# Mutating a minibinder against ribosomal RNA small subunit methyltransferase D

The target is ribosomal RNA small subunit methyltransferase D from Wohlfahrtiimonas.

Target sequence: MKKTQSHTIRIIGGDYRSRLLTVMDKEGLRPTGNRMRETLFNWLQPIIIGQTCLDLFAGSGALGMEALSRGAKFVTFVEKDREAFATLKQNVMSICKESERYQLLNKDAVQVAALTQAYGVIFLDPPFGLPELLTNALTALQASPHFASVRYLVIERSLAMKIEAIEGFSVHREMNTKESNVSLWVRA

Starting binder sequence: SLKEDLDKIINIMLKILLKFQKFEKKHAKTEKIKKKMKKIKKKMIKIIREFRLLAEELLKEDEESQ

Folding the sequences together gives this model.
């Protein structure tokens, strides 16, 4: 059976385990695979409870929703694309009934880089093929006076992209898949 | 308004920083030049942080004088 219009991914663990997120089939919107998300959240398990998180390139909301499911206190979801944002909003609101635990922003990631509250964890999973988005977002974050509060960065990138050292952070964990790298950076 | 004026200045400063970064990527060919431009970029980042802290202070004072 061929499925051309309806794609879903499953929340892997936590309070929302097995709940489904609609994934928009659009160029540049690529969900992190199940294996990668599972490994990532095993790494994050000792630190995610009670954290305030920023999902800066939210897409379907898979990373931010997994964080909420596993006990994050609050997640800001950012998605620039209006169609993807509508899907994101539906995903989040249909699953998390506690509206005080999230914020949804239909904005450019660079514009949101002005951190108006303390975030402990930031997810940076921009669409592949636009490597400037990641470097611009990182630069904009570093220009925020609130960046000093960030303890963890989660970065997904294509294997072809090299990331320069981020001052004050070191890579604690990383994993390659066939086409991508996911790394957990920890503030020294 | 004060807030709108501050937001405009901050957005311009960020735009300049990102244009400088693109210029660096395109034109910094030697390690000597790369080091100099990285140093300048760090200074630009510091100035933006300082202005944004000042902007927060100005908005707080304006709110209290209302």
């Amino acid at each position: 059976m061929k499925k051309t219009q309806s794609h879903t991914i499953r929340i892997i663990g936590g309070d929302y385990r097995s709940r489904l997120l609609t994934v928009m089939d659009k160029e540049g919107l690529r969900p992190t695979g199940n294996r990668m998300r599972e490994t990532l959240f095993n790494w994050l398990q000792p630190i995610i409870i009670g954290q305030t998180c920023l999902d800066l390139f939210a897409g379907s909301g898979a990373l931010g929703m997994e964080a909420l499911s596993r006990g994050a206190k609050f997640v800001t979801f950012v998605e620039k694309d209006r169609e993807a944002f509508a899907t994101l909003k539906q995903n989040v609101m249909s699953i998390c009934k506690e509206s005080e635990r999230y914020q949804l922003l239909n904005k450019d990631a660079v514009q949101v880089a002005a951190l108006t509250q303390a975030y402990g964890v930031i997810f940076l999973d921009p669409p592949f093929g636009l490597p400037e988005l990641l470097t611009n977002a990182l630069t904009a974050l570093q220009a925020s006076p609130h960046f000093a509060s960030v303890r963890y960065l989660v970065i997904e990138r294509s294997l072809a992209m090299k990331i320069e050292a981020i001052e004050g952070f070191s890579v604690h964990r990383e994993m390659n898949t066939k086409e991508s790298n996911v790394s957990l950076w920890v503030r020294a | 308004s004060l807030k709108e004026d501050l937001d405009k200045i901050i957005n311009i400063m960020l735009k300049i920083l990102l244009k400088f970064q693109k210029f660096e990527k395109k034109h910094a060919k030697t390690e000597k030049i790369k080091k100099k431009m990285k140093k300048i970029k760090k200074k630009m980042i510091k100035i933006i942080r300082e202005f944004r802290l000042l902007a927060e202070e100005l908005l707080k004072e304006d709110e209290e004088s209302q």

All structures and binding outcomes here are computed predictions, not measurements.

## Step 1: R52K

Binder R52, in helix 2, lies against target loop residues A114, S144 and P145 and hydrogen bonds to the backbone of A143. With R52K in place, the binder is predicted to bind worse than the parent sequence, meaning the best design so far, so the mutation is dropped.

Lysine hydrogen bonds to the A114 and A143 backbones and still meets P145, but loses the packing with A114 and S144. Binder R49 shifts from A143 to P145. The charge is unchanged, so shape may matter: lysine lacks arginine's broad, flat tip.

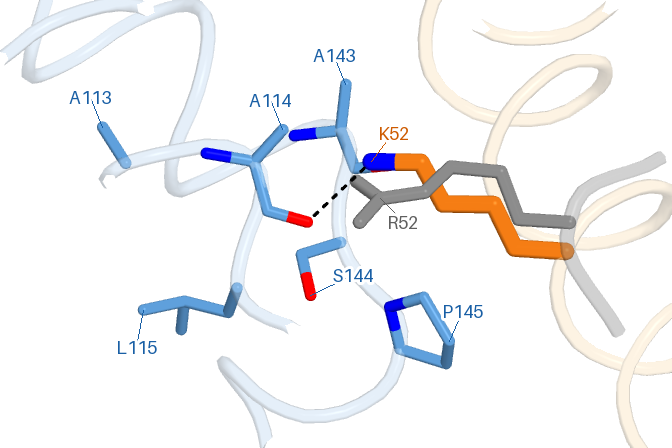
R52K near target A114, A143, S144 and P145, with the old side chain in gray, the new one in orange and target residues in blue. Throughout, dashed lines are the polar contacts of just the one model drawn; the description keeps to bonds found in a majority of the models.

## Step 2: Q21M

Binder Q21, in helix 1, hydrogen bonds to N136 and T139 on a target helix and also rests against T139. Following Q21M, the target is expected to be bound far more weakly, and Q21 stays.

The variant cannot be placed reliably on the target. Methionine is similar in size to glutamine but has no amide, which suggests that the hydrogen bonds help anchor the binder.

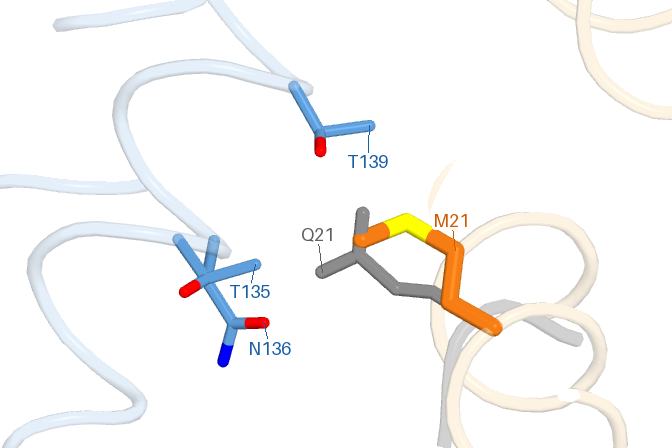
Q21M near target T135, N136 and T139.

## Step 3: K38M

Binder K38, in helix 2, makes no lasting contact with the target. After K38M, the binder shows about the same predicted affinity as the parent sequence, which is retained.

Methionine finds no steady partner either, so the charge here probably contributes little.

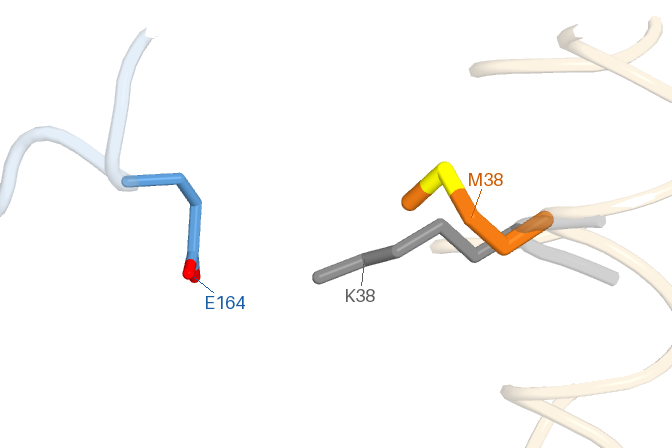
K38M shown with target E164.

## Step 4: I45E

Binder I45, in helix 2, sits against target A143. Under I45E, modelled binding is worse, and the mutation is discarded.

No dependable bound arrangement emerges. A carboxylate is costly to remove from water, and alanine's methyl group presumably offers nothing in return.

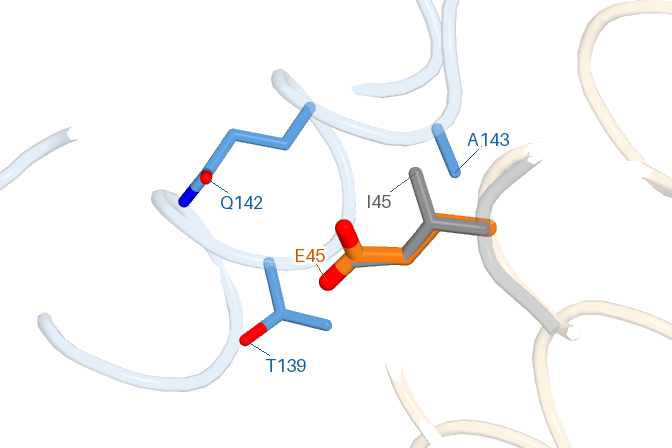
I45E near target T139, Q142 and A143.

## Step 5: I45T

The same isoleucine facing target A143 now becomes threonine. With I45T, computed binding comes out about equal to that of the parent sequence, so I45 remains.

Threonine keeps the A143 contact, and binder R49 adds one with target S144. Like isoleucine, threonine is uncharged and branches near the backbone. The site thus seems to accept some polarity more readily than glutamate's charge.

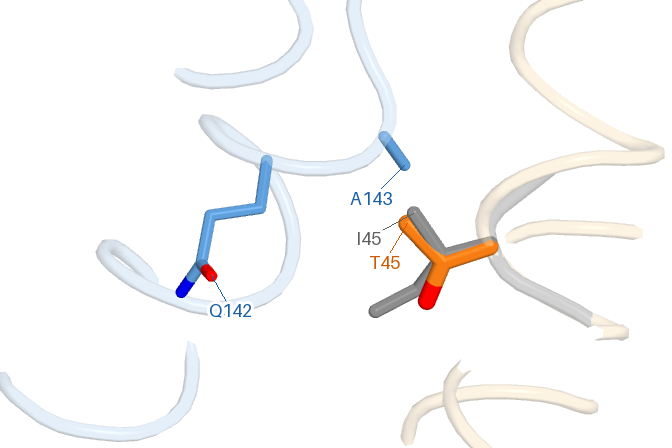
I45T near target Q142 and A143.

## Step 6: R52G

Binder R52 contacts target A114, S144, P145 and the A143 backbone, and glycine removes its side chain entirely. With R52G in place, the binder is predicted to bind far better, and this variant becomes the parent sequence.

Glycine only grazes P145, while binder R49 moves from A143 to P145. Lysine caused the same shift, so that alone cannot explain the gain. Perhaps a long side chain here crowds the target loops, costing more than its contacts return.

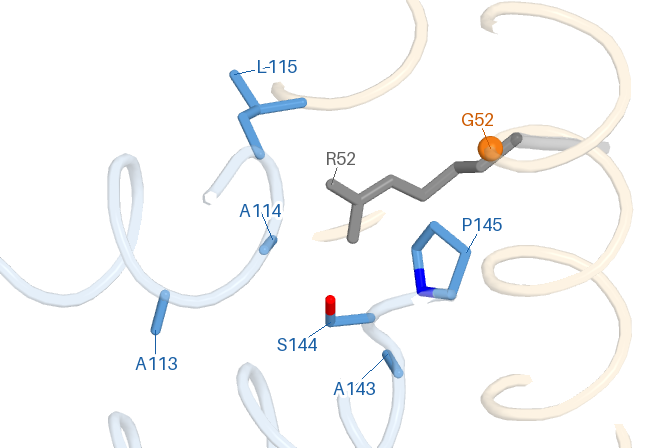
R52G near target A114, A143, S144 and P145.

## Step 7: K41L

Binder K41, in helix 2, lightly brushes target T139. Following K41L, the target is expected to be bound less well than by the parent sequence, and K41 is kept.

Leucine makes no persistent contact. So faint a lost contact hardly explains the result, although removing a positive charge may matter if acidic target residues are within reach.

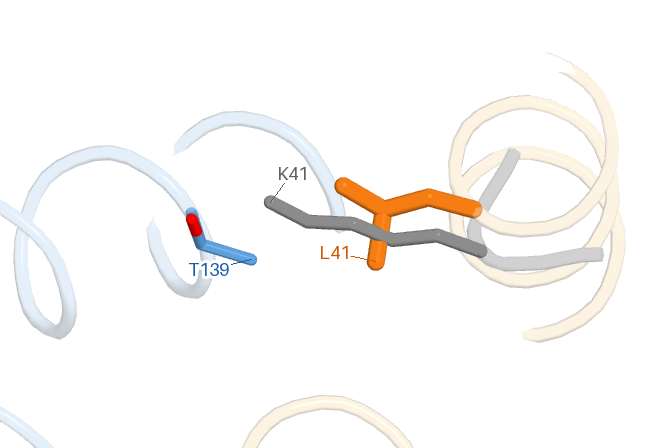
K41L near target T139.

## Step 8: N11T and E56L

Binder N11, in helix 1, skims target Q111 and L115, while E56, in helix 2, hydrogen bonds to target loop residue H146. After N11T and E56L, the binder shows a loss in predicted affinity, and neither is carried forward.

T11 has no steady contact. L56 lies against P145 without the H146 bond, and binder R49 loses its own contact with P145. Since the mutations come together, neither can be blamed individually.

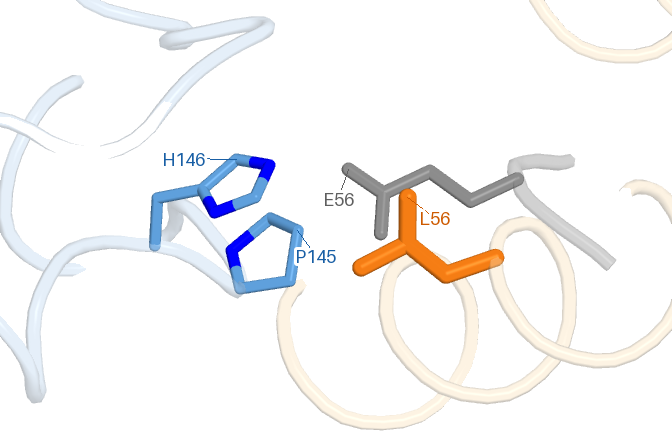
E56L near target P145 and H146.

## Step 9: L17R

Binder L17, in helix 1, presses against target T139. Under L17R, modelled binding is far worse, so leucine stays.

The binder's position on the target becomes uncertain. Leucine suits threonine's methyl group, whereas arginine probably forces a long, charged side chain into a close nonpolar contact.

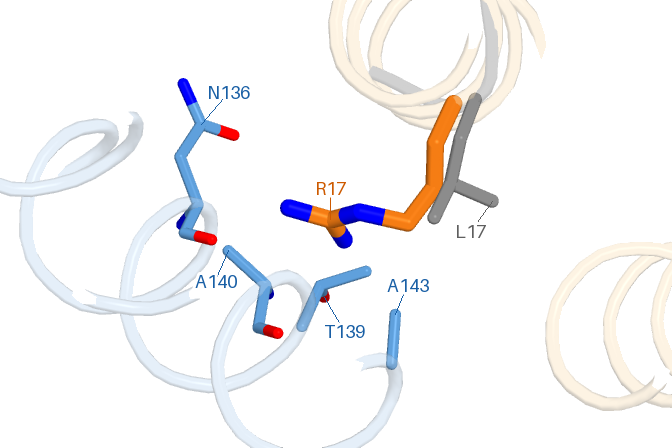
L17R overlaid on the parent sequence's pose, near target N136, T139, A140 and A143.

## Step 10: G52L

Binder G52 has only a glancing contact with target P145. With G52L, computed binding comes out weaker than for the parent sequence, and glycine is retained.

Leucine reaches A114 and P145, and binder L18 gains target V110. However, binder L14 loses target A140 and binder I45 loses target Q142, as though the helices have shifted. Arginine, lysine and leucine all trail glycine, which points to bulk, rather than charge alone, as the problem.

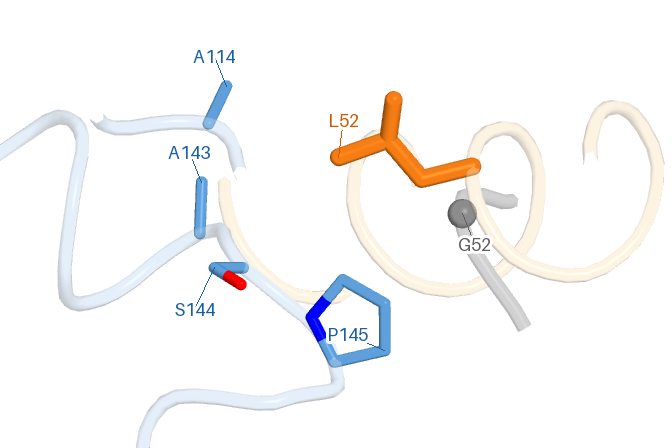
G52L near target A114, A143, S144 and P145.

## Step 11: E56R

Binder E56 hydrogen bonds to target H146, and this mutation reverses its charge. With E56R in place, the binder is predicted to bind worse, so the parent sequence stands.

Arginine leans on P145 and forms no bond to H146, while binder R49 loses P145. A long, positive side chain may be a poorer neighbor for histidine than glutamate is.

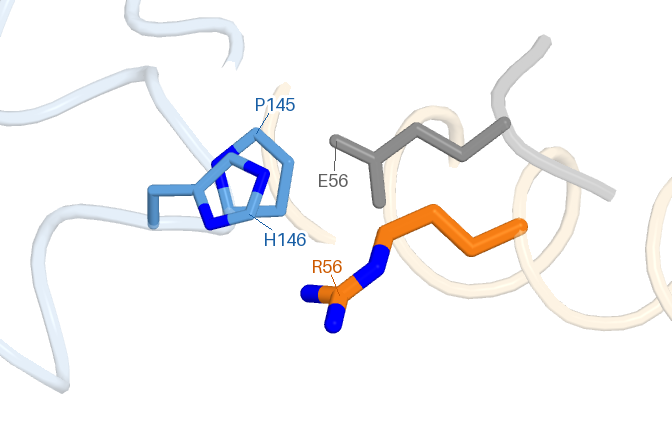
E56R near target P145 and H146.

## Step 12: Q21Y and L53T

Binder Q21 hydrogen bonds to target N136 and T139, and L53, in helix 2, rests against target P145. Following Q21Y and L53T, the target is expected to be bound far more weakly, and both are rejected.

The prediction gives no trustworthy placement. Tyrosine may be too bulky to reproduce glutamine's bonds, and threonine offers proline less nonpolar surface. The result echoes Q21M, but the two effects cannot be separated.

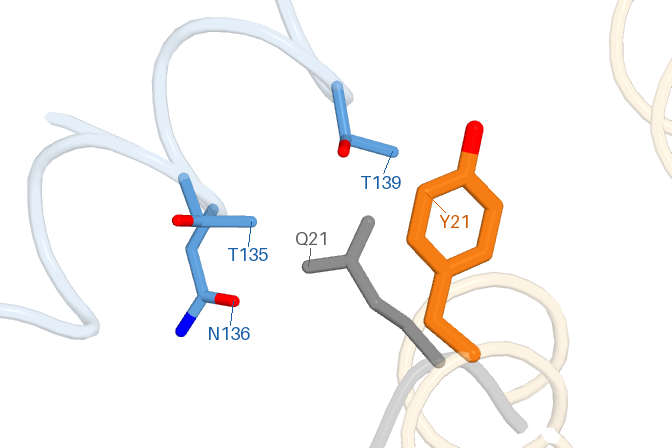
Q21Y near target T135, N136 and T139.

## Step 13: E56N

Binder E56, the partner of target H146, now becomes a shorter, neutral amide. After E56N, the binder shows rough parity in predicted affinity with the parent sequence, and E56 is kept.

Asparagine only brushes P145, binder R49 loses P145, and binder E24 comes near the like-charged target E164. The H146 bond disappears at no clear cost, so its loss alone cannot explain E56R. Arginine's size or charge is the likelier cause there.

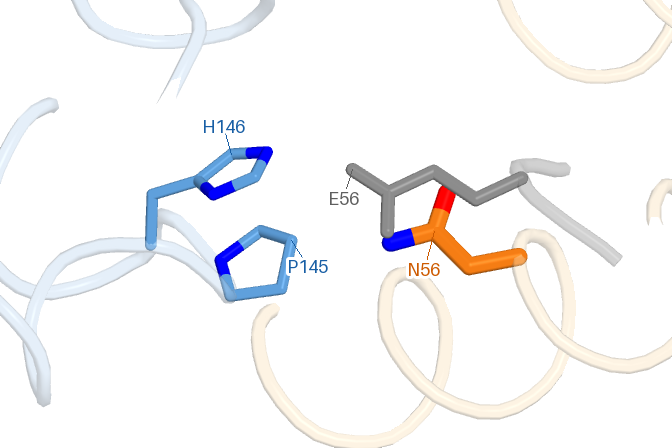
E56N near target P145 and H146.

## Step 14: I48V and D62Y

Both positions are in binder helix 2, where I48 touches target A143 and D62 has no regular target contact. Under I48V and D62Y, modelled binding is better, and both enter the parent sequence.

V48 still meets A143, and Y62 makes no steady contact. Binder I45 gains target T139, and binder R49 regains A143. The smaller valine might let the helix settle closer, but neither mutation is tested alone, so the credit remains unassigned.

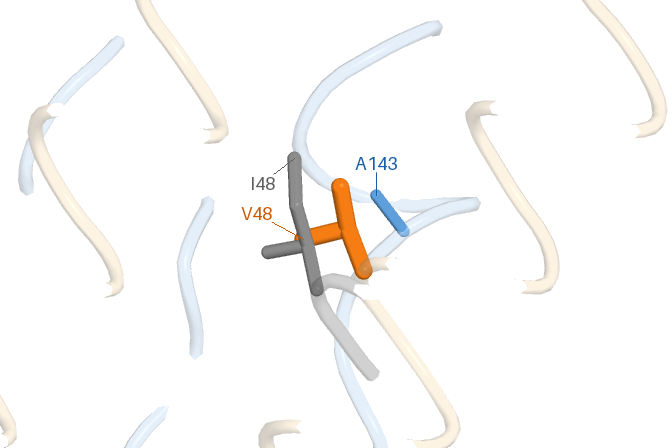
I48V near target A143.

## Step 15: I10Y

Binder I10, in helix 1, makes no sustained contact with the target. With I10Y, computed binding comes out stronger than for the parent sequence, and the mutation is kept.

Tyrosine lies against target A114 and P145 and hydrogen bonds to the A143 backbone, while binder E56 adds a contact with P145. Y10 thus recovers much of what R52 originally touched, from the other helix. Its ring suits these small nonpolar residues, its hydroxyl can bond to backbone, and G52 plausibly leaves it room.

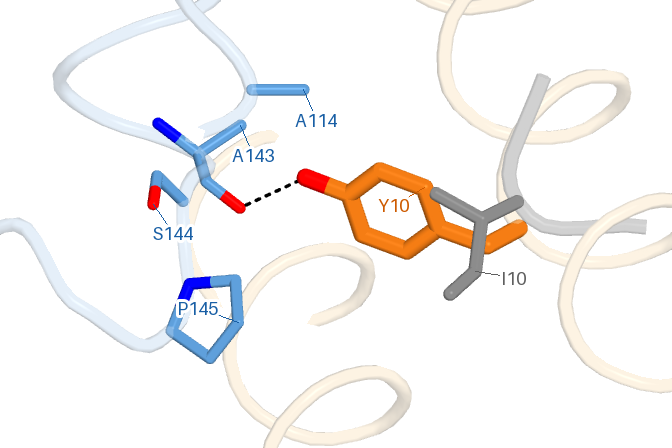
I10Y near target A114, A143, S144 and P145.

## What this target wants from a binder

The best design carries I10Y, I48V, R52G and D62Y. It is predicted to bind far better than the starting binder, with a confidently modelled interface.

Final binder sequence: SLKEDLDKIYNIMLKILLKFQKFEKKHAKTEKIKKKMKKIKKKMIKIVREFGLLAEELLKEYEESQ

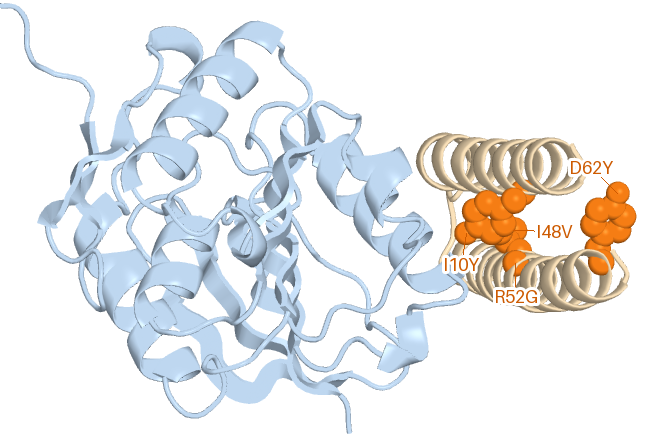
The final complex, with the target in pale blue, the binder in pale orange and side chains that differ from the start as orange spheres.

Along the target helix from N136 to A143, the predictions favor a polar anchor among nonpolar side chains. Binder Q21 supplies hydrogen bonds to N136 and T139, while L14, L17, L18, I45 and V48 cover the surrounding surface. Binder R49 bonds to the target's Q142 backbone and lies against A143 and S144.

At the target's A114 and P145 loops, they favor tyrosine at binder position 10 together with glycine at 52, with L53 also against P145. Position 56 accepts glutamate, which bonds to target H146, or asparagine. Lysine is preferred to leucine at binder position 41, and in the final model it forms a salt bridge with target E164.

The predictions argue against replacing the binder's Q21, placing arginine at 17 or 56 or glutamate at 45, and adding bulk at 52, even when the larger side chain makes more contacts of its own.